Nanobody variants against a DUF3019 domain-containing protein

Target, a DUF3019 domain-containing protein: MYFRRWCYLLLAYPGTLLAEAPQEVTALSAIPNTCVALREGRHCYTEVVLSWQQPTIGNYCLRDATSKYIMQCWLKQQHGVFNYAFDSEQSLSFELFDSNTAKVIATTEVKLQWVYQNRQKKRRWRLF

Starting nanobody, numbered sequentially along the chain: EVQLLESGGGLVQPGGSLRLSCAASGFTDDYLVMSWVRQAPGKGPEWVSGIILNNGRTYYADSVKGRFTISRDNSKNTLYLQMNSLRAEDTAVYYCAKGFFDYDTGPADYRGQGTLVTVSS

Structure prediction before any mutation:
Amino acid sequence: MYFRRWCYLLLAYPGTLLAEAPQEVTALSAIPNTCVALREGRHCYTEVVLSWQQPTIGNYCLRDATSKYIMQCWLKQQHGVFNYAFDSEQSLSFELFDSNTAKVIATTEVKLQWVYQNRQKKRRWRLF
Amino acid sequence: EVQLLESGGGLVQPGGSLRLSCAASGFTDDYLVMSWVRQAPGKGPEWVSGIILNNGRTYYADSVKGRFTISRDNSKNTLYLQMNSLRAEDTAVYYCAKGFFDYDTGPADYRGQGTLVTVSS
């Protein structure tokens, strides 16, 4: 029963780019969306709550956008939460994707910022 | 190119157990999702179980929860399905496949030839 319904959804994958608008930024969020490190080049550590929601029940997965490492999938759900232990020396991006079609639905970023990078070169960081 | 080879099927009585194996050449490391899918005679394909290879998270169809266990060996070259408390309705050809729910492609390039499990007294 479930399998037959998913089959029909898969057939629409390539043609939908022209039809439906993509989900807005609220489809996948990161809180916090910034990790502040003291010095440029250091690892920043923070706990990030990644939350997603969709208007329809489906099979969805959350992954790192660069490495494609899959953190979790949810079956027959329309929302989910994943606690991510951020530990990185660079900004990371995350993707929510439909596990049946492999279509990326939404993307969010956890930005890495430095306090003391500006001590020597304070000019470009001030633009924020 | 990934080659998938299922084995371990056979004839078993109701209530019995069987372990299926899926040998894969070239699993692309810990970033793959693998599934077991079955097709009973005269029926459409049915997803059974899946695993995220990079972290070991497992997922099961309601029809098999508590009876079947998906796993992999430490070399990550072999996927297993331990089937316990087998019932007549579990009779099917079982396939391992790349992807999570990507099996509506059925006999596509993403799966092996399958292994037959017959549950009958």

All structures and binding outcomes reported here were computed, and none was measured.

Variant 1. With the substitution F101P, the binder was predicted to bind the target more strongly. Phe101 in CDR3 had rested against target Leu75 and Asn100, whereas Pro101 only grazed target Asn59 and Asn100. Its own contacts did not explain the gain, but proline restricts the backbone and may have steadied the neighboring binder Phe100. This variant became the parent.

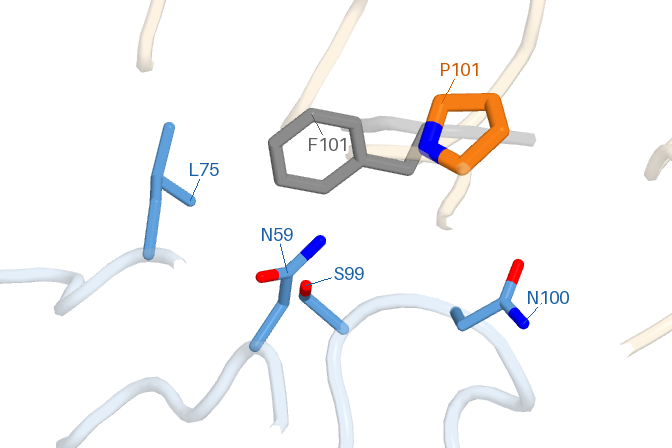
F101P with target Asn59, Leu75, Ser99 and Asn100, showing the old side chain in gray, the new one in orange and the target residues in blue. Dashes in these pictures mark polar contacts in a single prediction; the description keeps to bonds found in a majority of the models.

Variant 2. In the computational screen, Y59Q was predicted to weaken binding greatly. Tyr59 in CDR2 had hydrogen-bonded to the backbone of target Cys73 while lying against Cys73 and Leu75, both strand residues. The variant could not be placed reliably on the target. Glutamine can form hydrogen bonds too, but probably lacked the reach and flat surface of tyrosine. The parent was kept.

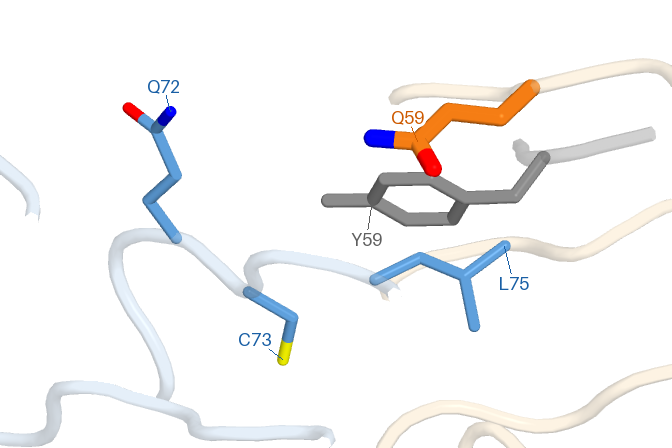
Y59Q with target Gln72, Cys73 and Leu75.

Variant 3. The modelled outcome of D104E was no real change in binding. Neither Asp104 nor Glu104 in CDR3 held a lasting contact with the target, so lengthening the side chain while keeping its charge presumably had little to act on. The substitution was not carried forward.

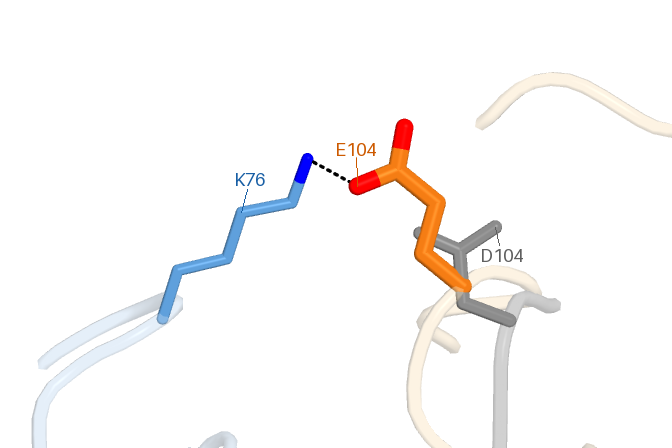
D104E with target Lys76.

Variant 4. For F100S, the computed binding verdict was strongly unfavorable. Phe100 in CDR3 had nestled among target Asn59, Cys73, Leu75 and Ser99, and its backbone had hydrogen-bonded to that same Asn59. With serine, no dependable binding arrangement emerged. A small polar side chain probably could not cover the nonpolar surface that the ring had buried. The parent stayed as it was.

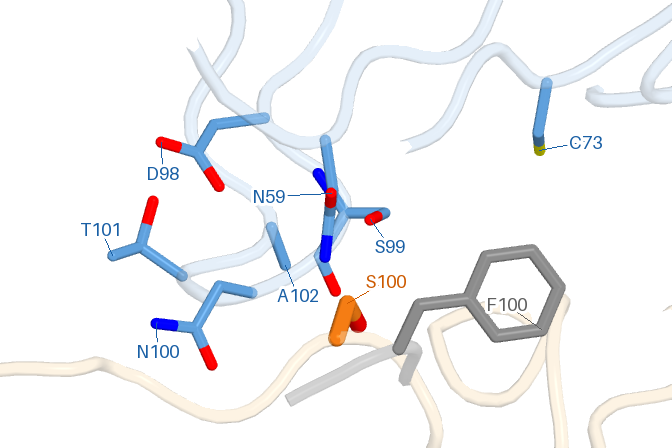
F100S laid onto the parent's pose, with target residues including Asn59, Cys73, Ser99 and Asn100.

Variant 5. The annotation for Y59W read: probably a much worse binder, by prediction. The model found no convincing placement for the variant, leaving the contacts of binder Trp59 unknown. Tryptophan is aromatic but bulkier than tyrosine and has no hydroxyl, so it plausibly could not reproduce the fit against target Leu75 together with the bond to the Cys73 backbone. Tyr59 was retained.

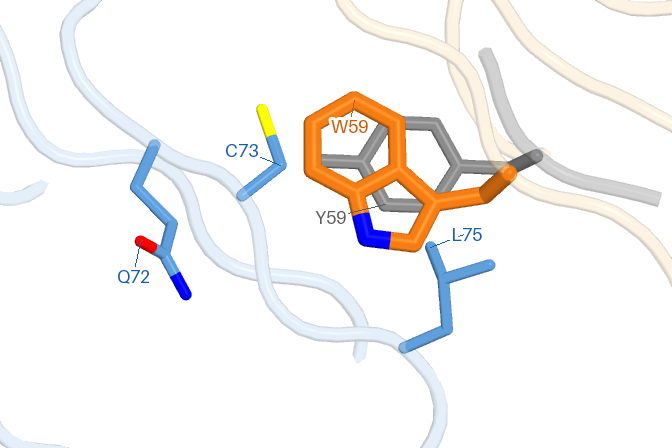
Y59W with target Gln72, Cys73 and Leu75.

Variant 6. Edited by N54D, the binder was expected to bind far less strongly. Asn54 in CDR2 had sat against target loop residues Tyr69 and Ile70 and hydrogen-bonded to the Ile70 backbone. The variant's position on the target was uncertain. Aspartate has nearly the same shape, but it is charged and lacks the amide donor, which suggested that this site needed a hydrogen-bond donor facing a backbone carbonyl. The parent was kept.

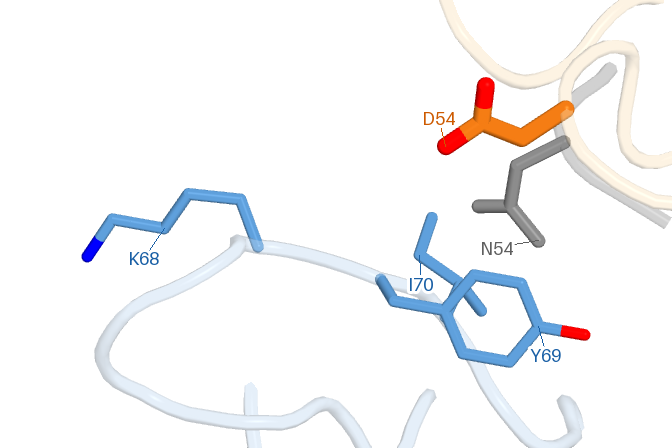
N54D with target Lys68, Tyr69 and Ile70.

Variant 7. In the screen, R57Q and P101F together were predicted to leave binding about unchanged. Arg57 in CDR2 had leaned on target Gln72 and hydrogen-bonded to it, while Gln57 only brushed Met71 and Gln72. The restored binder Phe101 made marginal contact with target Asn100, and binder Phe100 lost its packing against target Asn59. Since P101F undid an earlier gain, R57Q may have compensated, although that evidence was indirect. The pair was not adopted.

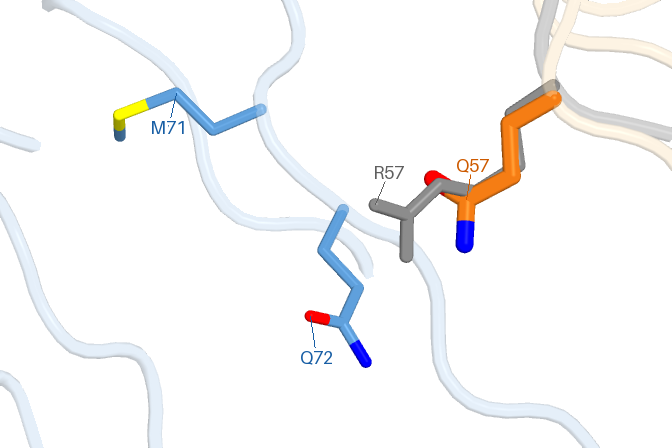
R57Q with target Met71 and Gln72.

Variant 8. The computed outcome of D104N with A108F was no appreciable change in binding. Both CDR3 positions lacked persistent target contacts before and after, so the added aromatic ring apparently found no target surface to cover. Elsewhere, binder Arg57 lost its hydrogen bond to target Gln72 with no evident net cost, hinting that the bond contributed little. The parent was unchanged.

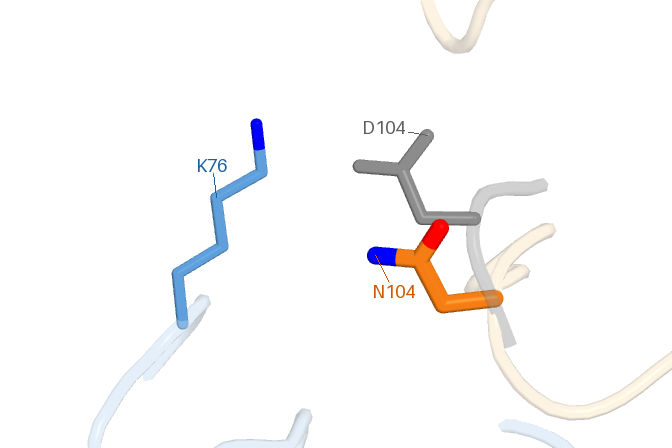
D104N with target Lys76.

Variant 9. For P107N, the predicted binding verdict was neutral. Pro107 in CDR3 had made no consistent contact, and Asn107 just reached target Asn100. So light a touch at the edge of the interface was probably worth little, and the rigidity of proline seemed dispensable here. The substitution was set aside.

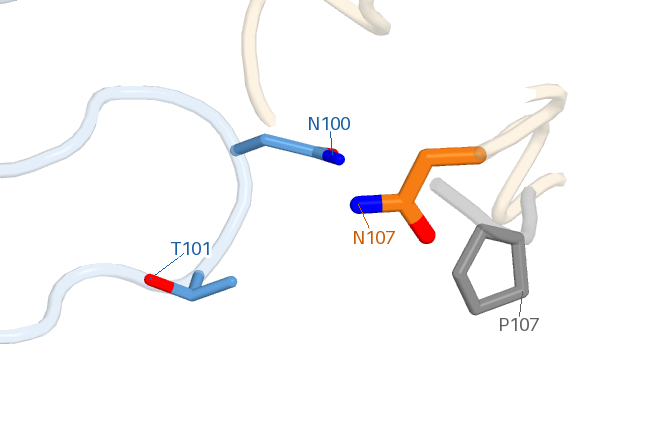
P107N with target Asn100 and Thr101.

Variant 10. The combination of R57Q and D104N was annotated by prediction as probably a better binder. Binder position 57 gave up its hydrogen bond and packing with target Gln72, leaving Gln57 in faint contact with target Met71, while position 104 still did not engage the target. These contacts did not explain the gain. Replacing two charged side chains with neutral amides may have eased the cost of shedding water near the interface, but neither substitution was tested alone on this parent. Both joined F101P in the new parent.

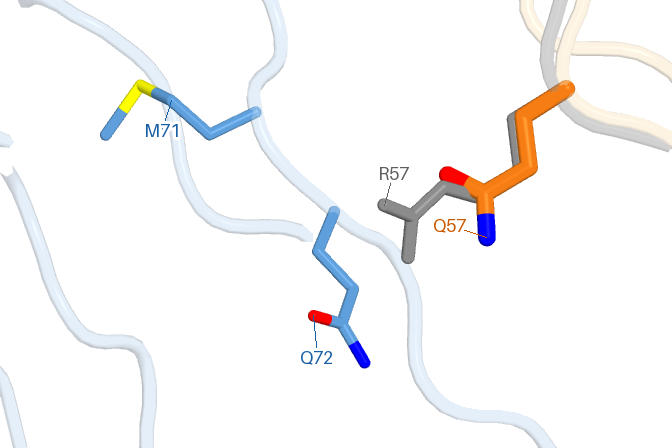
R57Q shown beside target Met71 and Gln72.

Variant 11. With Y31G, the binder was predicted to bind about as strongly as the parent. Tyr31 in CDR1 had lain against target loop residues Lys68 and Tyr69, whereas Gly31 merely skimmed Lys68 and Ile70. Either the ring's packing added little, or the backbone freedom of glycine may have offset its loss. The parent kept Tyr31.

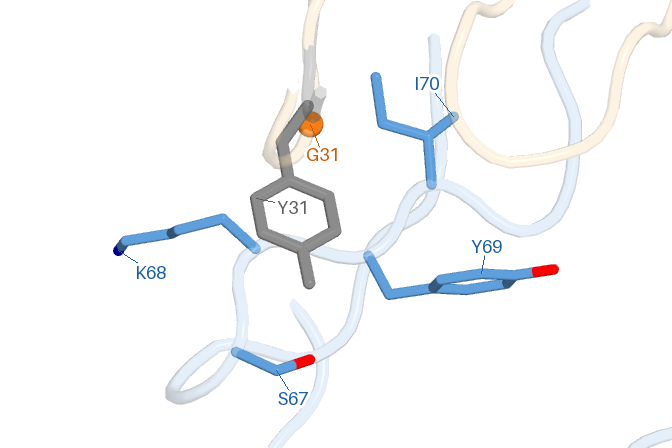
Y31G with target Ser67, Lys68, Tyr69 and Ile70.

Variant 12. In the screen, Y59F was predicted to weaken binding sharply. Binder Phe59 still rested on target Leu75, but both the hydrogen bond to the Cys73 backbone and the packing against Cys73 were gone. Only the hydroxyl had been removed, making this the clearest sign that it anchored the ring on the target strand. That reading also fitted glutamine and tryptophan, neither of which offers a hydroxyl at that reach. The parent was kept.

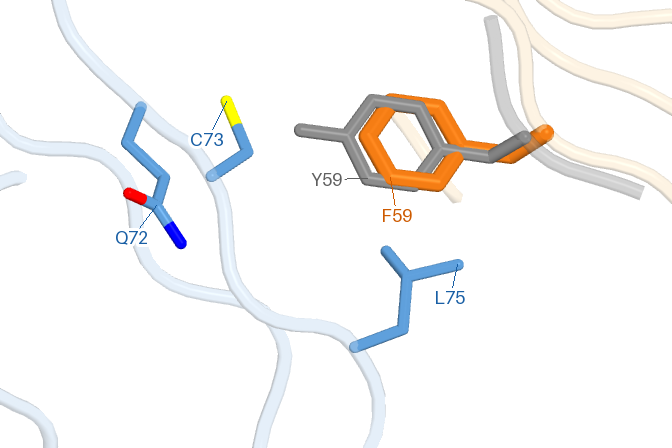
Y59F with target Gln72, Cys73 and Leu75.

Variant 13. The modelled outcome of G99Q with F100S was a large loss of binding. In the parent's CDR3, Gly99 had lightly touched target Ser99, and Phe100 had contacted target Asn59, Cys73, Leu75 and Ser99. No trustworthy complex was obtained for the variant. F100S alone had already been very damaging, so losing the ring probably sufficed, and the effect of G99Q could not be separated. Neither was carried forward.

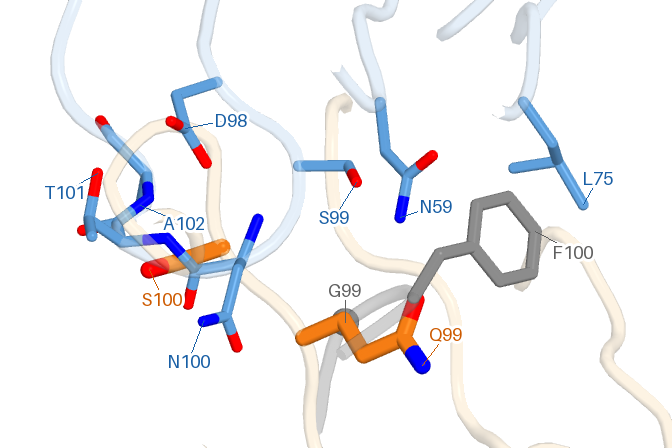
G99Q and F100S laid onto the parent's pose, with target residues including Asn59, Leu75, Ser99 and Asn100.

Variant 14. For N55M, the computed binding verdict was unfavorable. Asn55 in CDR2 had made only glancing contact with target Tyr69, Ile70 and Met71 in the parent, and Met55 settled against target Met71. More packing thus did not help. In the starting design, Asn55 had hydrogen-bonded to the backbone of target Ile70 and Met71, so a small amide probably suited this exposed backbone better than a longer nonpolar chain. Asn55 was retained.

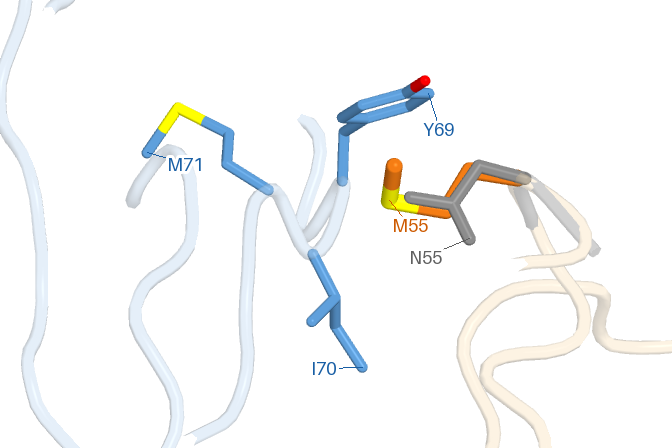
N55M with target Tyr69, Ile70 and Met71.

Variant 15. The annotation for D102E read: probably a worse binder, as modelled. Asp102 in CDR3 had grazed target Asn59, while Glu102 reached target Gly58, Asn59, Lys76 and Asn100 without engaging any firmly. The longer side chain may have brought its charge closer to the target with no salt bridge or hydrogen bond in return. The parent stayed as it was.

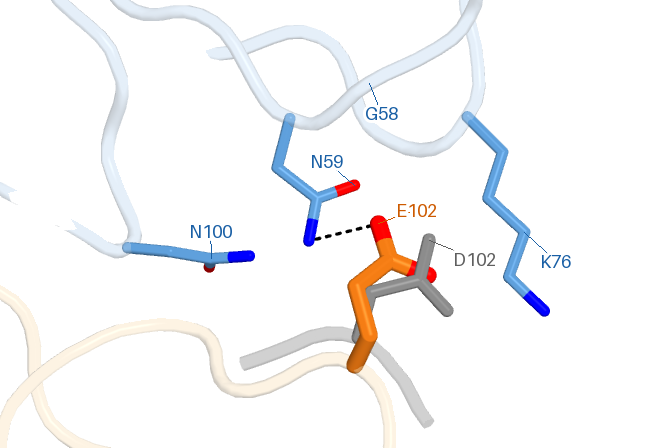
D102E with target Gly58, Asn59, Lys76 and Asn100.

Variant 16. Edited by Y31V, the binder was expected to bind much less strongly. Val31 lost the tyrosine's contacts with target Lys68 and Tyr69 and formed no stable replacement. Binder Leu32 now lay against target Lys68, and binder Phe100 stopped packing against target Asn59. Because glycine had been tolerated here, loss of the ring alone was an unlikely cause. The beta-branched valine may instead have reshaped CDR1 and shifted how the binder sat. The parent was kept.

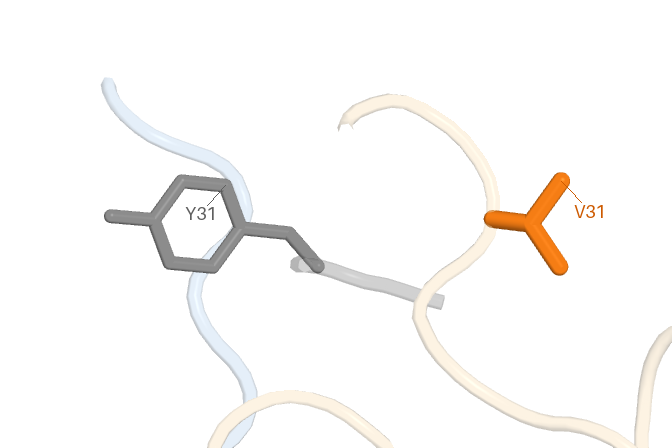
Y31V with the parent laid onto the variant's pose and no target residue near enough to be drawn.

Variant 17. In the screen, D29F was predicted to strengthen binding greatly. Neither Asp29 nor Phe29 in CDR1 kept up a contact with the target, so direct contacts did not explain the result. Elsewhere, binder Phe100 gained a backbone-to-backbone hydrogen bond with target Ser99 and lost its packing against target Asn59. The substitution may have acted indirectly, by altering the shape of CDR1 and the seating of the binder. It was carried forward.

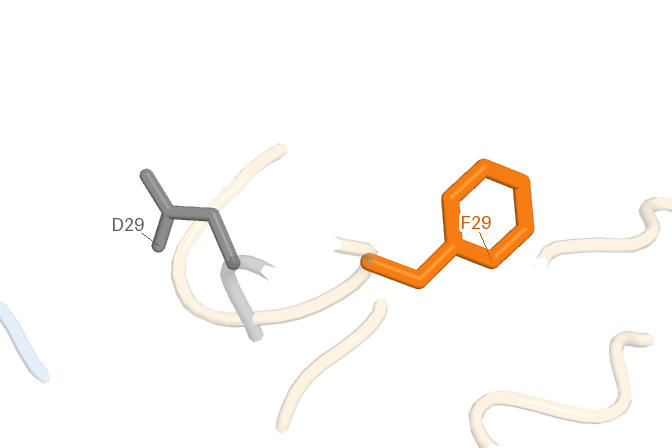
D29F with the parent laid onto the variant's pose and no target residue within drawing distance.

The best design overall was variant 17, which carried D29F, R57Q, F101P and D104N. It was predicted to bind far better than the starting design, and its interface was modelled with confidence.

Final sequence: EVQLLESGGGLVQPGGSLRLSCAASGFTFDYLVMSWVRQAPGKGPEWVSGIILNNGQTYYADSVKGRFTISRDNSKNTLYLQMNSLRAEDTAVYYCAKGFPDYNTGPADYRGQGTLVTVSS

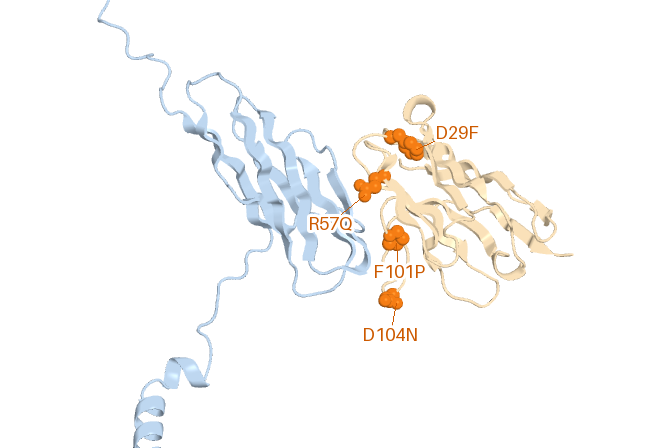
The whole final complex, with the target in pale blue, the binder in pale orange and the side chains that differ from the start as orange spheres.

The predictions favored a binder that covered target Cys73 and Leu75 with large nonpolar groups and hydrogen-bonded to the target backbone at Ile70, Met71 and Cys73. Binder position 59 called for tyrosine, which did both jobs. Position 100 favored phenylalanine, whose ring lay against target Cys73, Leu75 and Ser99 while its backbone bonded to target Asn59 and Ser99. Positions 54 and 55 favored small neutral amides, with both asparagines bonding to the target backbone in the final model. Framework Trp47 against target Leu75 and CDR2 Ile52 against target Ile70, Gln72 and Cys73 completed the core, although neither was varied.

Around that core, the predictions favored proline at binder position 101, phenylalanine at 29, and Gln57 paired with Asn104, none of which made a firm target contact. Position 31 accepted tyrosine or glycine. The changes to avoid, by prediction, were replacing Tyr59 even with another aromatic residue, shrinking Phe100 to serine, and placing aspartate at 54, methionine at 55, glutamate at 102 or valine at 31.